Designing a minibinder against UPF0260 protein PA1299

The surface our binder covers on UPF0260 protein PA1299 is made of short strands, their adjoining loops and a helical stretch near the C-terminus, with acidic side chains scattered among hydrophobic ones. The binder is an 89-residue miniprotein, mostly helical, with a short strand near its end. Every structure and binding outcome here comes from computation, and none has been measured.

Target sequence: MAAKVEPFWKRKTLAQLDQDEWESLCDGCGLCCLQKLEDEDDGSVYYTRIACKLLDLQSCRCTNYAERIRFVPDCIQLTPAQADEFQWLPPTCGYRLVAEGKDLPLWHHLVCGDPERVHKERISQSGRMLSETQVAEDDWEDYLIFRAG

Starting binder: GPYNPDLFTLENAEELLRQMPGKPKSPEAEAAMLALRAIMIKLYPTEEEAEEYLERVKGYDLSDEEDVERLLALVEEEKKSFRLRRFRR

The predicted pose of the binder on its target:
């Protein structure tokens, strides 16, 4: 049998990743595009089922990724330099896991080869979200799903 | 089946429970209660705190108006105890 080569996310630091490697860490779950609330006392971040207006609610993909900042100026943009601050990302997020020195899950496309496993394993909220255009911000706390950290 | 617990939110689970007093035990009420528990336990930072919540919501009679009112008031107090505001990174 051929010797196994360590995957790049185990061999390299985040700063060493090229752009394609960096972007491939995204599991496509769309969770980071959900509206979030923070605890006023300790800053813990809680996720809701309320999605960014640009998110396709079935595929969990941004409908205008290339120009997303133009339409959503405060859209999240992750860089390796921010890795020490990734505790607000979902616990399953590839960027957070690798920044913490953890393995990617078996359902991650870099491990299993299937980009749809994230939806089949119900990691994403595909089909279970409401657009932010449909829900007033004061009501978002009725749609909580999990605590990030 | 006609009930998919994964489609519940806190809001619609609570709304369904408000409609249960005076009715016989029903699969709909059971599903709403299960969904409410599943959502709330993911909000606690530790398993121990989630178990304490589960003990507090245990034993309510969903056909009894006073019990449902007390249960929903408890859930509302727990939601407010998180003291949440919009996250703006």
């Amino acid at each position: 049998m051929a010797a196994k080569v360590e995957p790049f996310w185990k061999r390299k630091t985040l700063a060493q990743l090229d752009q394609d490697e960096w972007e491939s860490l995204c599991d496509g779950c769309g969770l980071c595009c959900l509206q979030k609330l923070e605890d006023e006392d300790d800053g813990s971040v809680y996720y809701t089922r309320i999605a960014c207006k640009l998110l396709d609610l079935q595929s969990c993909r941004c409908t205008n990724y290339a120009e997303r900042i133009r339409f959503v100026p405060d859209c999240i943009q992750l860089t390796p330099a921010q890795a020490d601050e990734f505790q607000w990302l979902p616990p399953t997020c590839g960027y957070r896991l690798v920044a913490e020195g953890k393995d990617l899950p078996l359902w991650h496309h870099l491990v299993c080869g299937d980009p749809e496993r994230v939806h089949k394993e119900r990691i994403s909220q595909s089909g279970r979200m409401l657009s932010e255009t449909q829900v007033a911000e004061d009501d978002w706390e009725d749609y909580l799903i999990f605590r990030a950290g | 089946g006609p009930y998919n617990p994964d489609l519940f939110t806190l809001e619609n689970a609570e709304e369904l429970l408000r409609q249960m007093p005076g009715k016989p035990k029903s699969p709909e009420a059971e599903a709403a209660m299960l969904a409410l528990r599943a959502i709330m336990i993911k909000l606690y930072p530790t398993e121990e705190e989630a178990e304490e919540y589960l003990e507090r919501v245990k034993g309510y009679d969903l056909s009894d108006e006073e019990d449902v009112e007390r249960l929903l008031a408890l859930v509302e107090e727990e939601k407010k105890s998180f003291r949440l505001r919009r996250f703006r990174r």

In the starting model, the binder's strand runs alongside target residues Lys36 to Glu40, while its first two helices reach the target's C-terminal segment, Asp142 to Arg147. Each candidate carries mutations made on the template, meaning the best design so far, and is compared with it.

Candidate 1. Taken on its own, tyrosine 53 to phenylalanine appears to favor predicted binding. The residue sits in the binder's third helix and has no steady contact with the target, with or without its hydroxyl. The interface therefore offers no explanation, and any benefit may come through the binder's own fold. This candidate becomes the template.

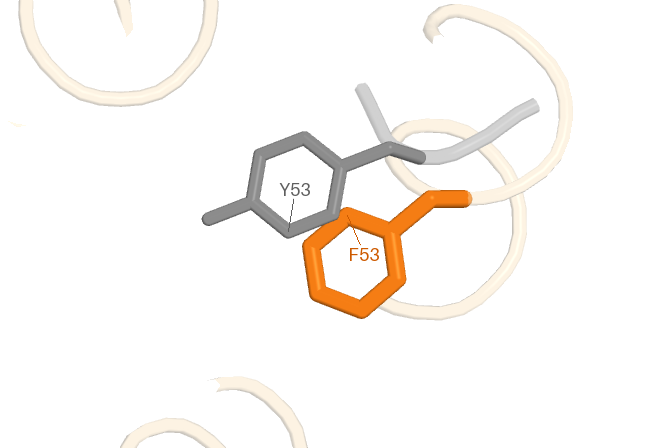
Tyrosine 53 to phenylalanine, with the old side chain gray and the new one orange; target residues, blue in these close-ups, are too distant to appear here. Here and below, any dashes link polar atoms that lie close in one sampled model; a bond that most other predictions lack is treated as absent in the text.

Candidate 2. The phenylalanine 87 to isoleucine variant is predicted to be a worse binder than the template. Phe87, just past the binder's strand, makes a backbone hydrogen bond with the target's Lys36 and lies against Lys36, Leu37, Glu38, Val45 and Trp88. With isoleucine, the model cannot place the binder reliably. A smaller, branched side chain probably covers this broad patch less well than a flat ring, and we keep Phe87.

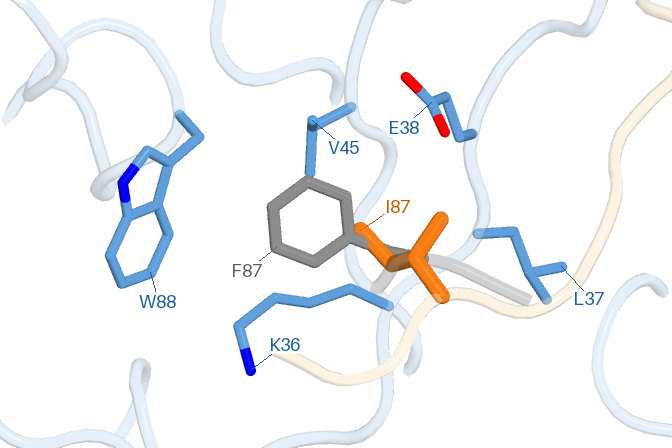
Phenylalanine 87 to isoleucine, with target residues Lys36, Leu37, Glu38, Val45 and Trp88.

Candidate 3. With leucine 84 changed to glutamate, the binder is expected to hold the target far less strongly than the template does. Leu84 projects from the binder's strand onto the target's Leu37, Asp39, Tyr46 and Leu144, and the variant has no convincing docked arrangement. The likely trouble is the cost of burying a carboxylate among hydrophobic groups, next to an aspartate. Leucine stays.

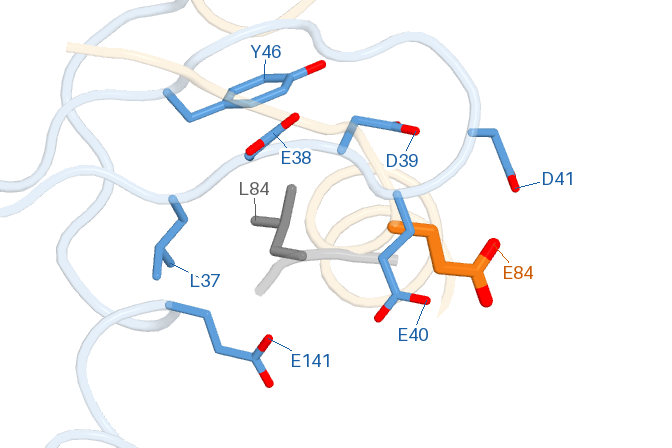
Leucine 84 to glutamate, overlaid on the template's pose, with target residues including Leu37, Asp39, Tyr46 and Leu144.

Candidate 4. For valine 75 to leucine, the computed verdict is an impaired binder. Val75, in the binder's fourth helix, makes no lasting contact with the target, yet the variant's placement becomes uncertain. Leucine might disturb the packing between the binder's helices, but the contacts cannot tell us. The template is unchanged.

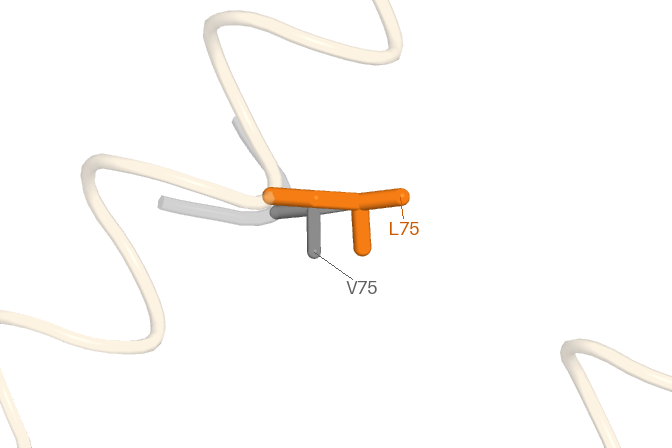
Valine 75 to leucine, with no target residue near enough to draw.

Candidate 5. Predicted binding by the arginine 89 to glutamate variant surpasses that of the template. Arg89, the binder's last residue, only grazes the target's Cys75 and Ile76, and glutamate makes no steady contact. The gains are far away, where the binder's Asp6 and Glu11 form hydrogen bonds involving the target's Arg128 and the backbone of Tyr143, respectively. How the tail would cause this is unclear. Glu89 enters the template.

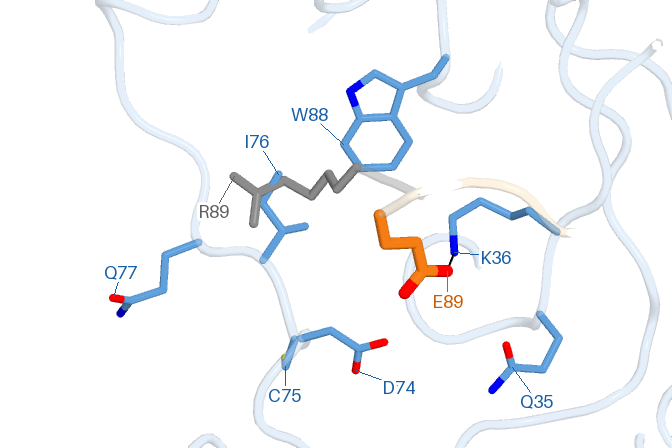
Arginine 89 to glutamate, with target residues including Asp74, Cys75, Ile76 and Trp88.

Candidate 6. By itself, isoleucine 41 to leucine appears to disfavor binding in the model. Neither side chain, on the binder's second helix, steadily touches the target in this pose. The hydrogen bonds just gained disappear, although the binder's Glu11, Ile39 and Lys79 pick up contacts with the target's Asp142, Ile145 and Glu141, respectively. The effect seems indirect, and we retain Ile41.

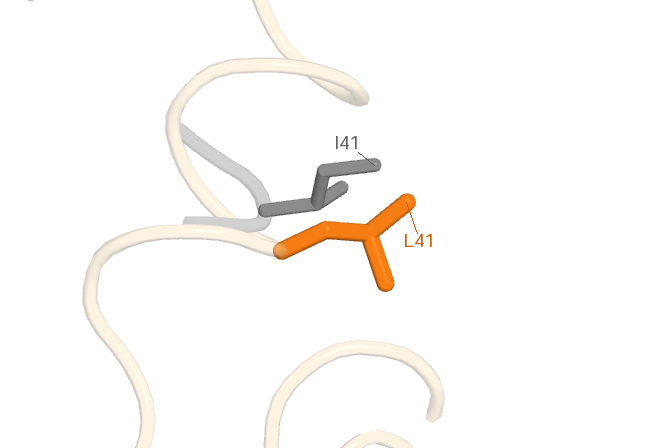
Isoleucine 41 to leucine, with no target residue within drawing range.

Candidate 7. The variant combining phenylalanine 8 to glutamate with lysine 80 to histidine is modelled as a worse binder than the template. Phe8, in the binder's opening loop, has no steady target contact, and glutamate there just brushes the target's Ile145. Position 80, in the fourth helix, skims the target's Glu141 either way. The binder's Ile39 gains packing on target Ile145, while its Glu11 loses the bond to the target's Tyr143 backbone. We cannot apportion blame, and neither mutation is kept.

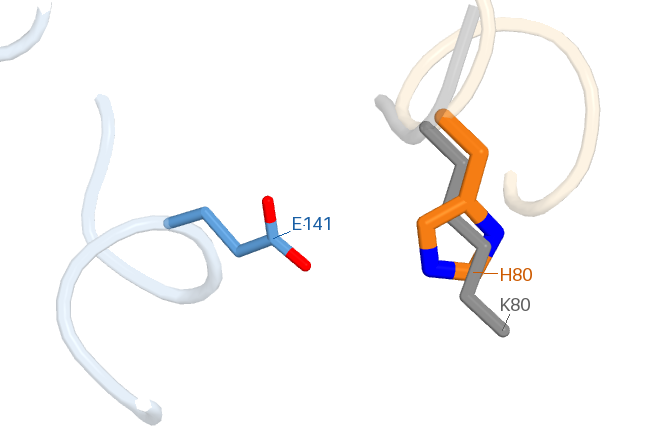
Lysine 80 to histidine, beside the target's Glu141.

Candidate 8. The proline 45 to arginine variant is predicted to bind much less strongly than the template. Pro45, in the loop after the binder's second helix, rests on the target's Arg147. Arginine keeps that packing and adds a backbone hydrogen bond there, plus a salt bridge to the target's Asp42. However, the binder's Asp6 loses contacts with the target's Arg122 and Arg128, and its Glu11 loses the Tyr143 backbone bond. Proline may hold the loop in a shape that matters more than these local gains, so it stays.

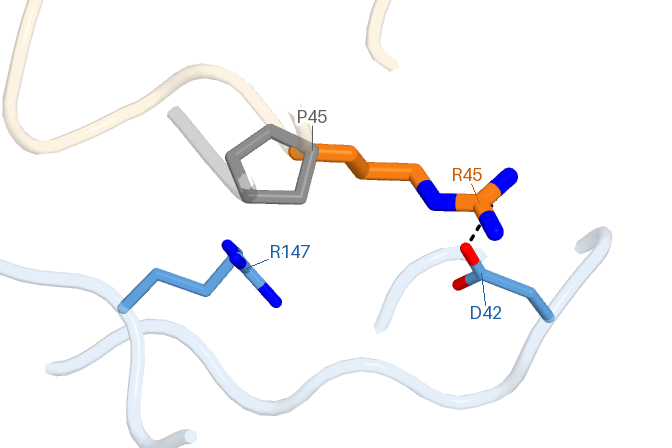
Proline 45 to arginine, with target residues Asp42 and Arg147.

Candidate 9. For glutamate 76 to tyrosine, the prediction is a greatly improved binder. Glu76, in the fourth helix, puts a negative charge close to the target's Glu141 and Asp142. Tyrosine has no steady target contact, so the benefit plausibly comes from relieving repulsion. The binder shifts: its Leu10 now packs against the target's Ile145 and forms a backbone hydrogen bond with it, and its Glu11 pairs with the target's Arg128. Some contacts from the binder's Asp6 and Thr9 fall away. This is the new template.

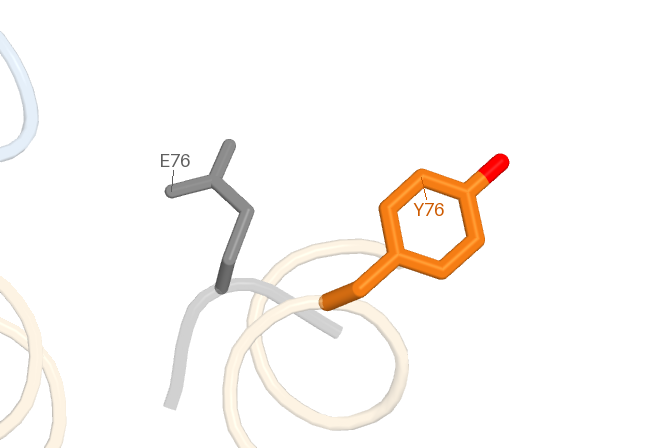
Glutamate 76 to tyrosine in superposed binders, with no target residue close enough to show.

Candidate 10. With isoleucine 41 to leucine and glutamate 89 to arginine together, computed binding trails far behind the template's. In the shifted pose, the binder's Ile41 nestles against the target's Tyr46, Leu144, Ile145 and Phe146, while Glu89 remains free of steady contacts. The variant cannot be docked with confidence. A poor fit by leucine is the natural suspect, given its earlier setback, but neither mutation is isolated on this template. Both are dropped.

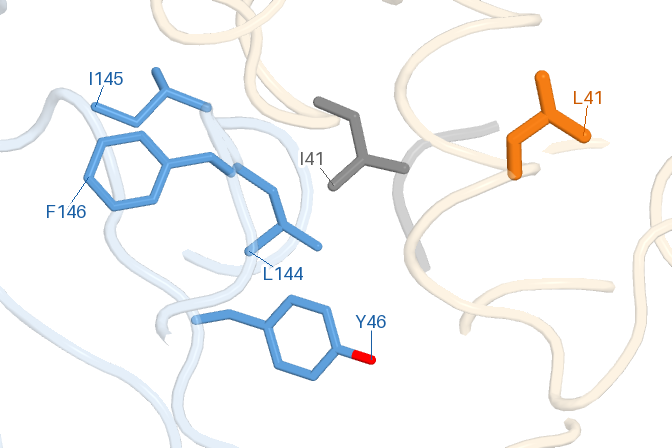
Isoleucine 41 to leucine, overlaid on the template's pose, with target residues Tyr46, Leu144, Ile145 and Phe146.

Candidate 11. On its own, arginine 88 to histidine appears to be roughly neutral for predicted binding. Arg88, in the binder's tail, has no steady partner, and histidine only grazes the target's Asp74. The binder's Arg83 adds packing against the target's Glu40, without evident benefit. This position seems peripheral, and the template stands.

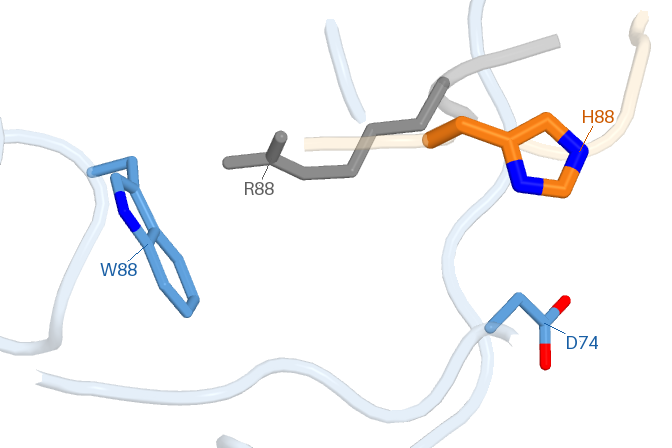
Arginine 88 to histidine, with target residues Asp74 and Trp88.

Candidate 12. The variant carrying leucine 10 to proline and alanine 38 to glutamate is expected to be a far worse binder than the template. The binder's Leu10 meets the target's Ile145 through both backbone and side chain, and its Ala38, in the second helix, sits against the target's Asp142 and Leu144. No reliable pose emerges for the variant. Proline lacks an amide hydrogen to donate, and glutamate would bring bulk and like charge up to Asp142. Either could be responsible, and neither is carried forward.

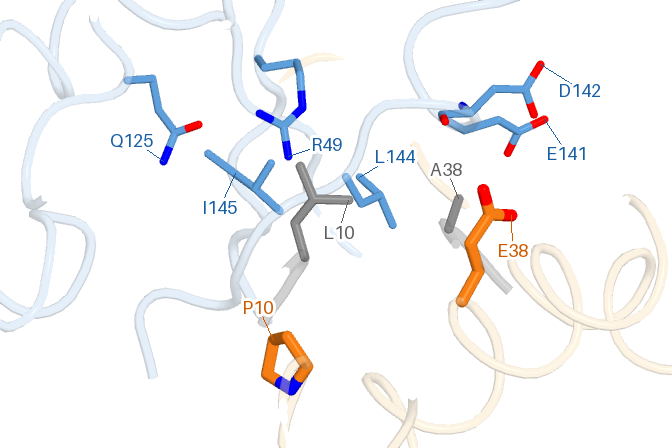
Leucine 10 to proline and alanine 38 to glutamate, with target residues including Glu141, Asp142, Leu144 and Ile145.

Candidate 13. The leucine 34 to glycine variant binds much less strongly than the template in the model. Leu34, on the second helix, lies against the target's Asp142 and Tyr143, and glycine loses both contacts. The binder moves, giving up its Leu10 contacts with target Ile145 and its Glu11 salt bridge to target Arg128, while its Leu43 and Pro45 recover contacts seen at the start. Leucine probably helps seat the helix, and glycine may also loosen it. We keep Leu34.

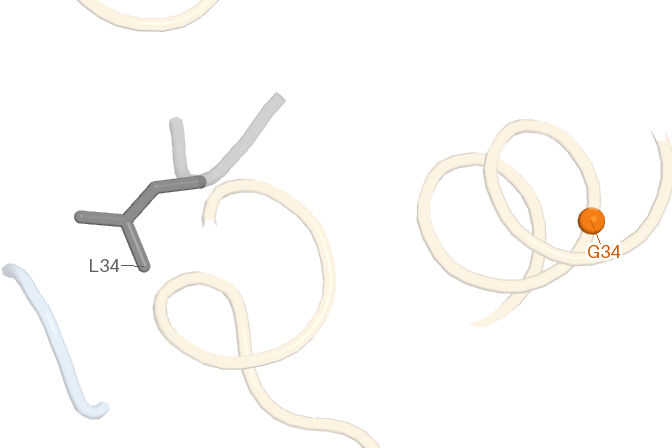
Leucine 34 to glycine in superposed binders, with no target residue near enough to include.

Candidate 14. For glutamine 19 to asparagine together with glutamate 89 to arginine, the computed verdict is an improved binder. Position 19, in the first helix, has no steady target contact before or after. Arg89 just brushes the target's Ile76, and the binder's Glu11 loses its salt bridge to the target's Arg128. These contacts do not explain the gain, and neither mutation can be credited alone. Since opposite swaps at position 89 have both accompanied improvements, no simple charge preference emerges. Both mutations join the template.

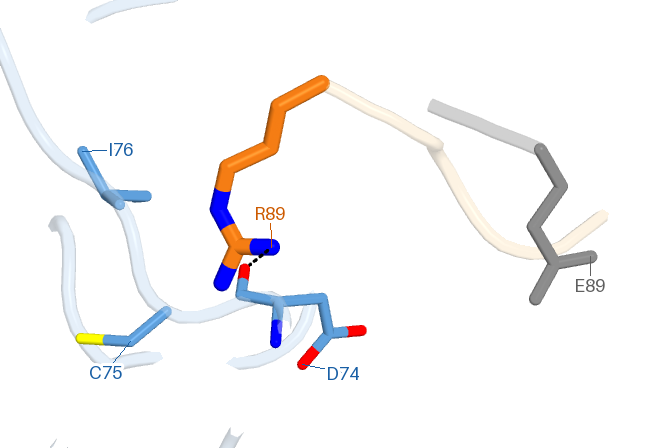
Glutamate 89 to arginine in superposed binders, with target residues Asp74, Cys75 and Ile76.

Candidate 15. Predicted binding by the leucine 84 to phenylalanine variant resembles that of the template. The ring keeps leucine's contacts with the target's Leu37, Asp39, Tyr46 and Leu144 and also reaches Glu141. The binder's Lys42 gains packing on target Asp39, while its Arg83 loses packing on target Asp41. Set beside the glutamate result, this suggests a site that needs hydrophobic character but allows some latitude in size. Leu84 remains.

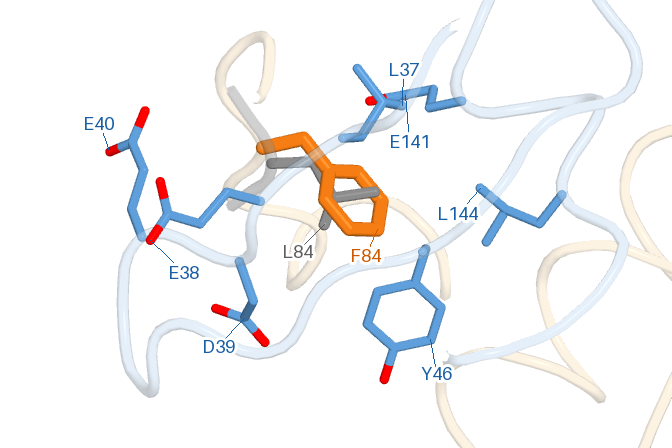
Leucine 84 to phenylalanine, with target residues including Leu37, Asp39, Tyr46, Glu141 and Leu144.

Candidate 16. Taken alone, phenylalanine 87 to tyrosine appears to leave modelled binding about the same. Tyrosine preserves the backbone hydrogen bond to the target's Lys36 and the packing on Lys36, Leu37, Glu38 and Val45, though not on Trp88. The binder's Arg86 adds packing against the target's Glu137. Since isoleucine fares worse, the aromatic ring is probably what counts. The template keeps Phe87.

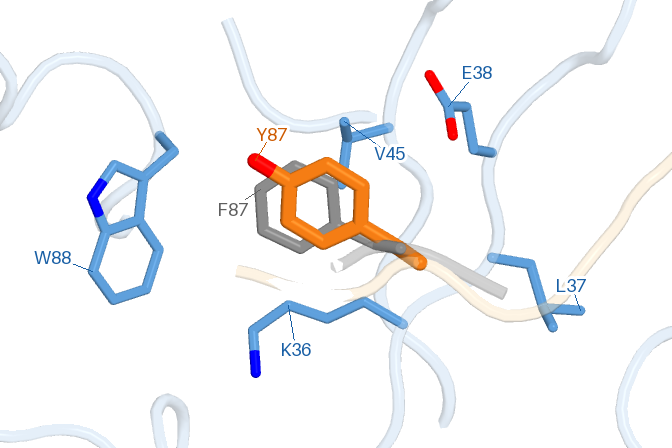
Phenylalanine 87 to tyrosine, with target residues Lys36, Leu37, Glu38, Val45 and Trp88.

Candidate 17. The variant with alanine 38 to arginine and phenylalanine 82 to asparagine is predicted to be a far worse binder than the template. The binder's Ala38 fits against the target's Asp142 and Leu144, and its Phe82, in the fourth helix, leans on the target's Glu141. The model finds no trustworthy placement for the variant. Arginine may be too large despite its complementary charge, or losing the ring may be the problem. Neither mutation is adopted.

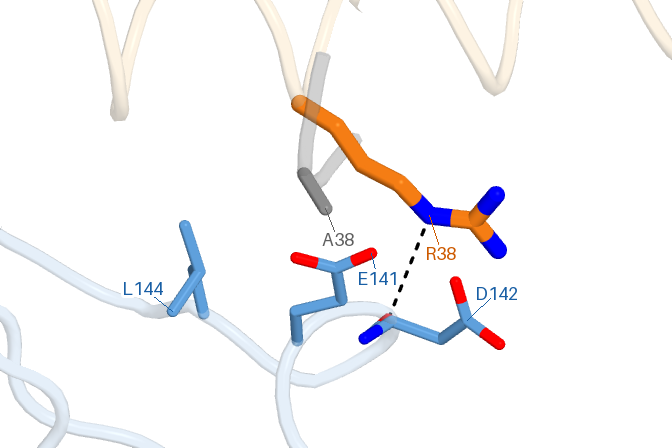
Alanine 38 to arginine, with target residues Glu141, Asp142 and Leu144.

The best design overall is candidate 14, which has a confidently modelled interface and is predicted to bind far better than the start. It carries tyrosine 53 to phenylalanine, glutamate 76 to tyrosine and glutamine 19 to asparagine, with position 89 back at its original arginine.

Final binder: GPYNPDLFTLENAEELLRNMPGKPKSPEAEAAMLALRAIMIKLYPTEEEAEEFLERVKGYDLSDEEDVERLLALVYEEKKSFRLRRFRR

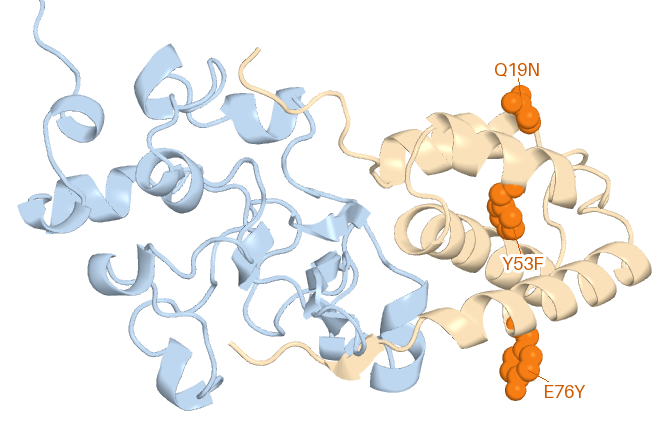
The whole final complex, with the target pale blue, the binder pale orange and side chains that differ from the start as orange spheres.

For this target, the predictions favor a binder strand that pairs through its backbone with the target's Lys36, Glu38 and Glu40, anchored by leucine or phenylalanine at binder position 84 and an aromatic ring at 87. They also favor close packing on the target's Asp142 to Phe146 segment by the binder's Leu10, Leu34, Ala38 and Ile41. A small residue at 38 looks prudent, although larger ones, acidic and basic, were tried only alongside other mutations. In the final model, the binder's Lys42, Lys79, Arg83, Arg85 and Arg86 form salt bridges with the target's acidic side chains, and its Glu11 pairs with the target's Arg122.

The predictions argue against negative charge at binder position 76, near the target's Glu141 and Asp142, or at position 84 in the hydrophobic patch. They also disfavor glycine at 34, isoleucine at 87, and leucine at 41 or 75. Finally, an extra salt bridge is no guarantee of better predicted binding, as arginine at 45 shows, so each mutation is best judged by what happens across the whole interface.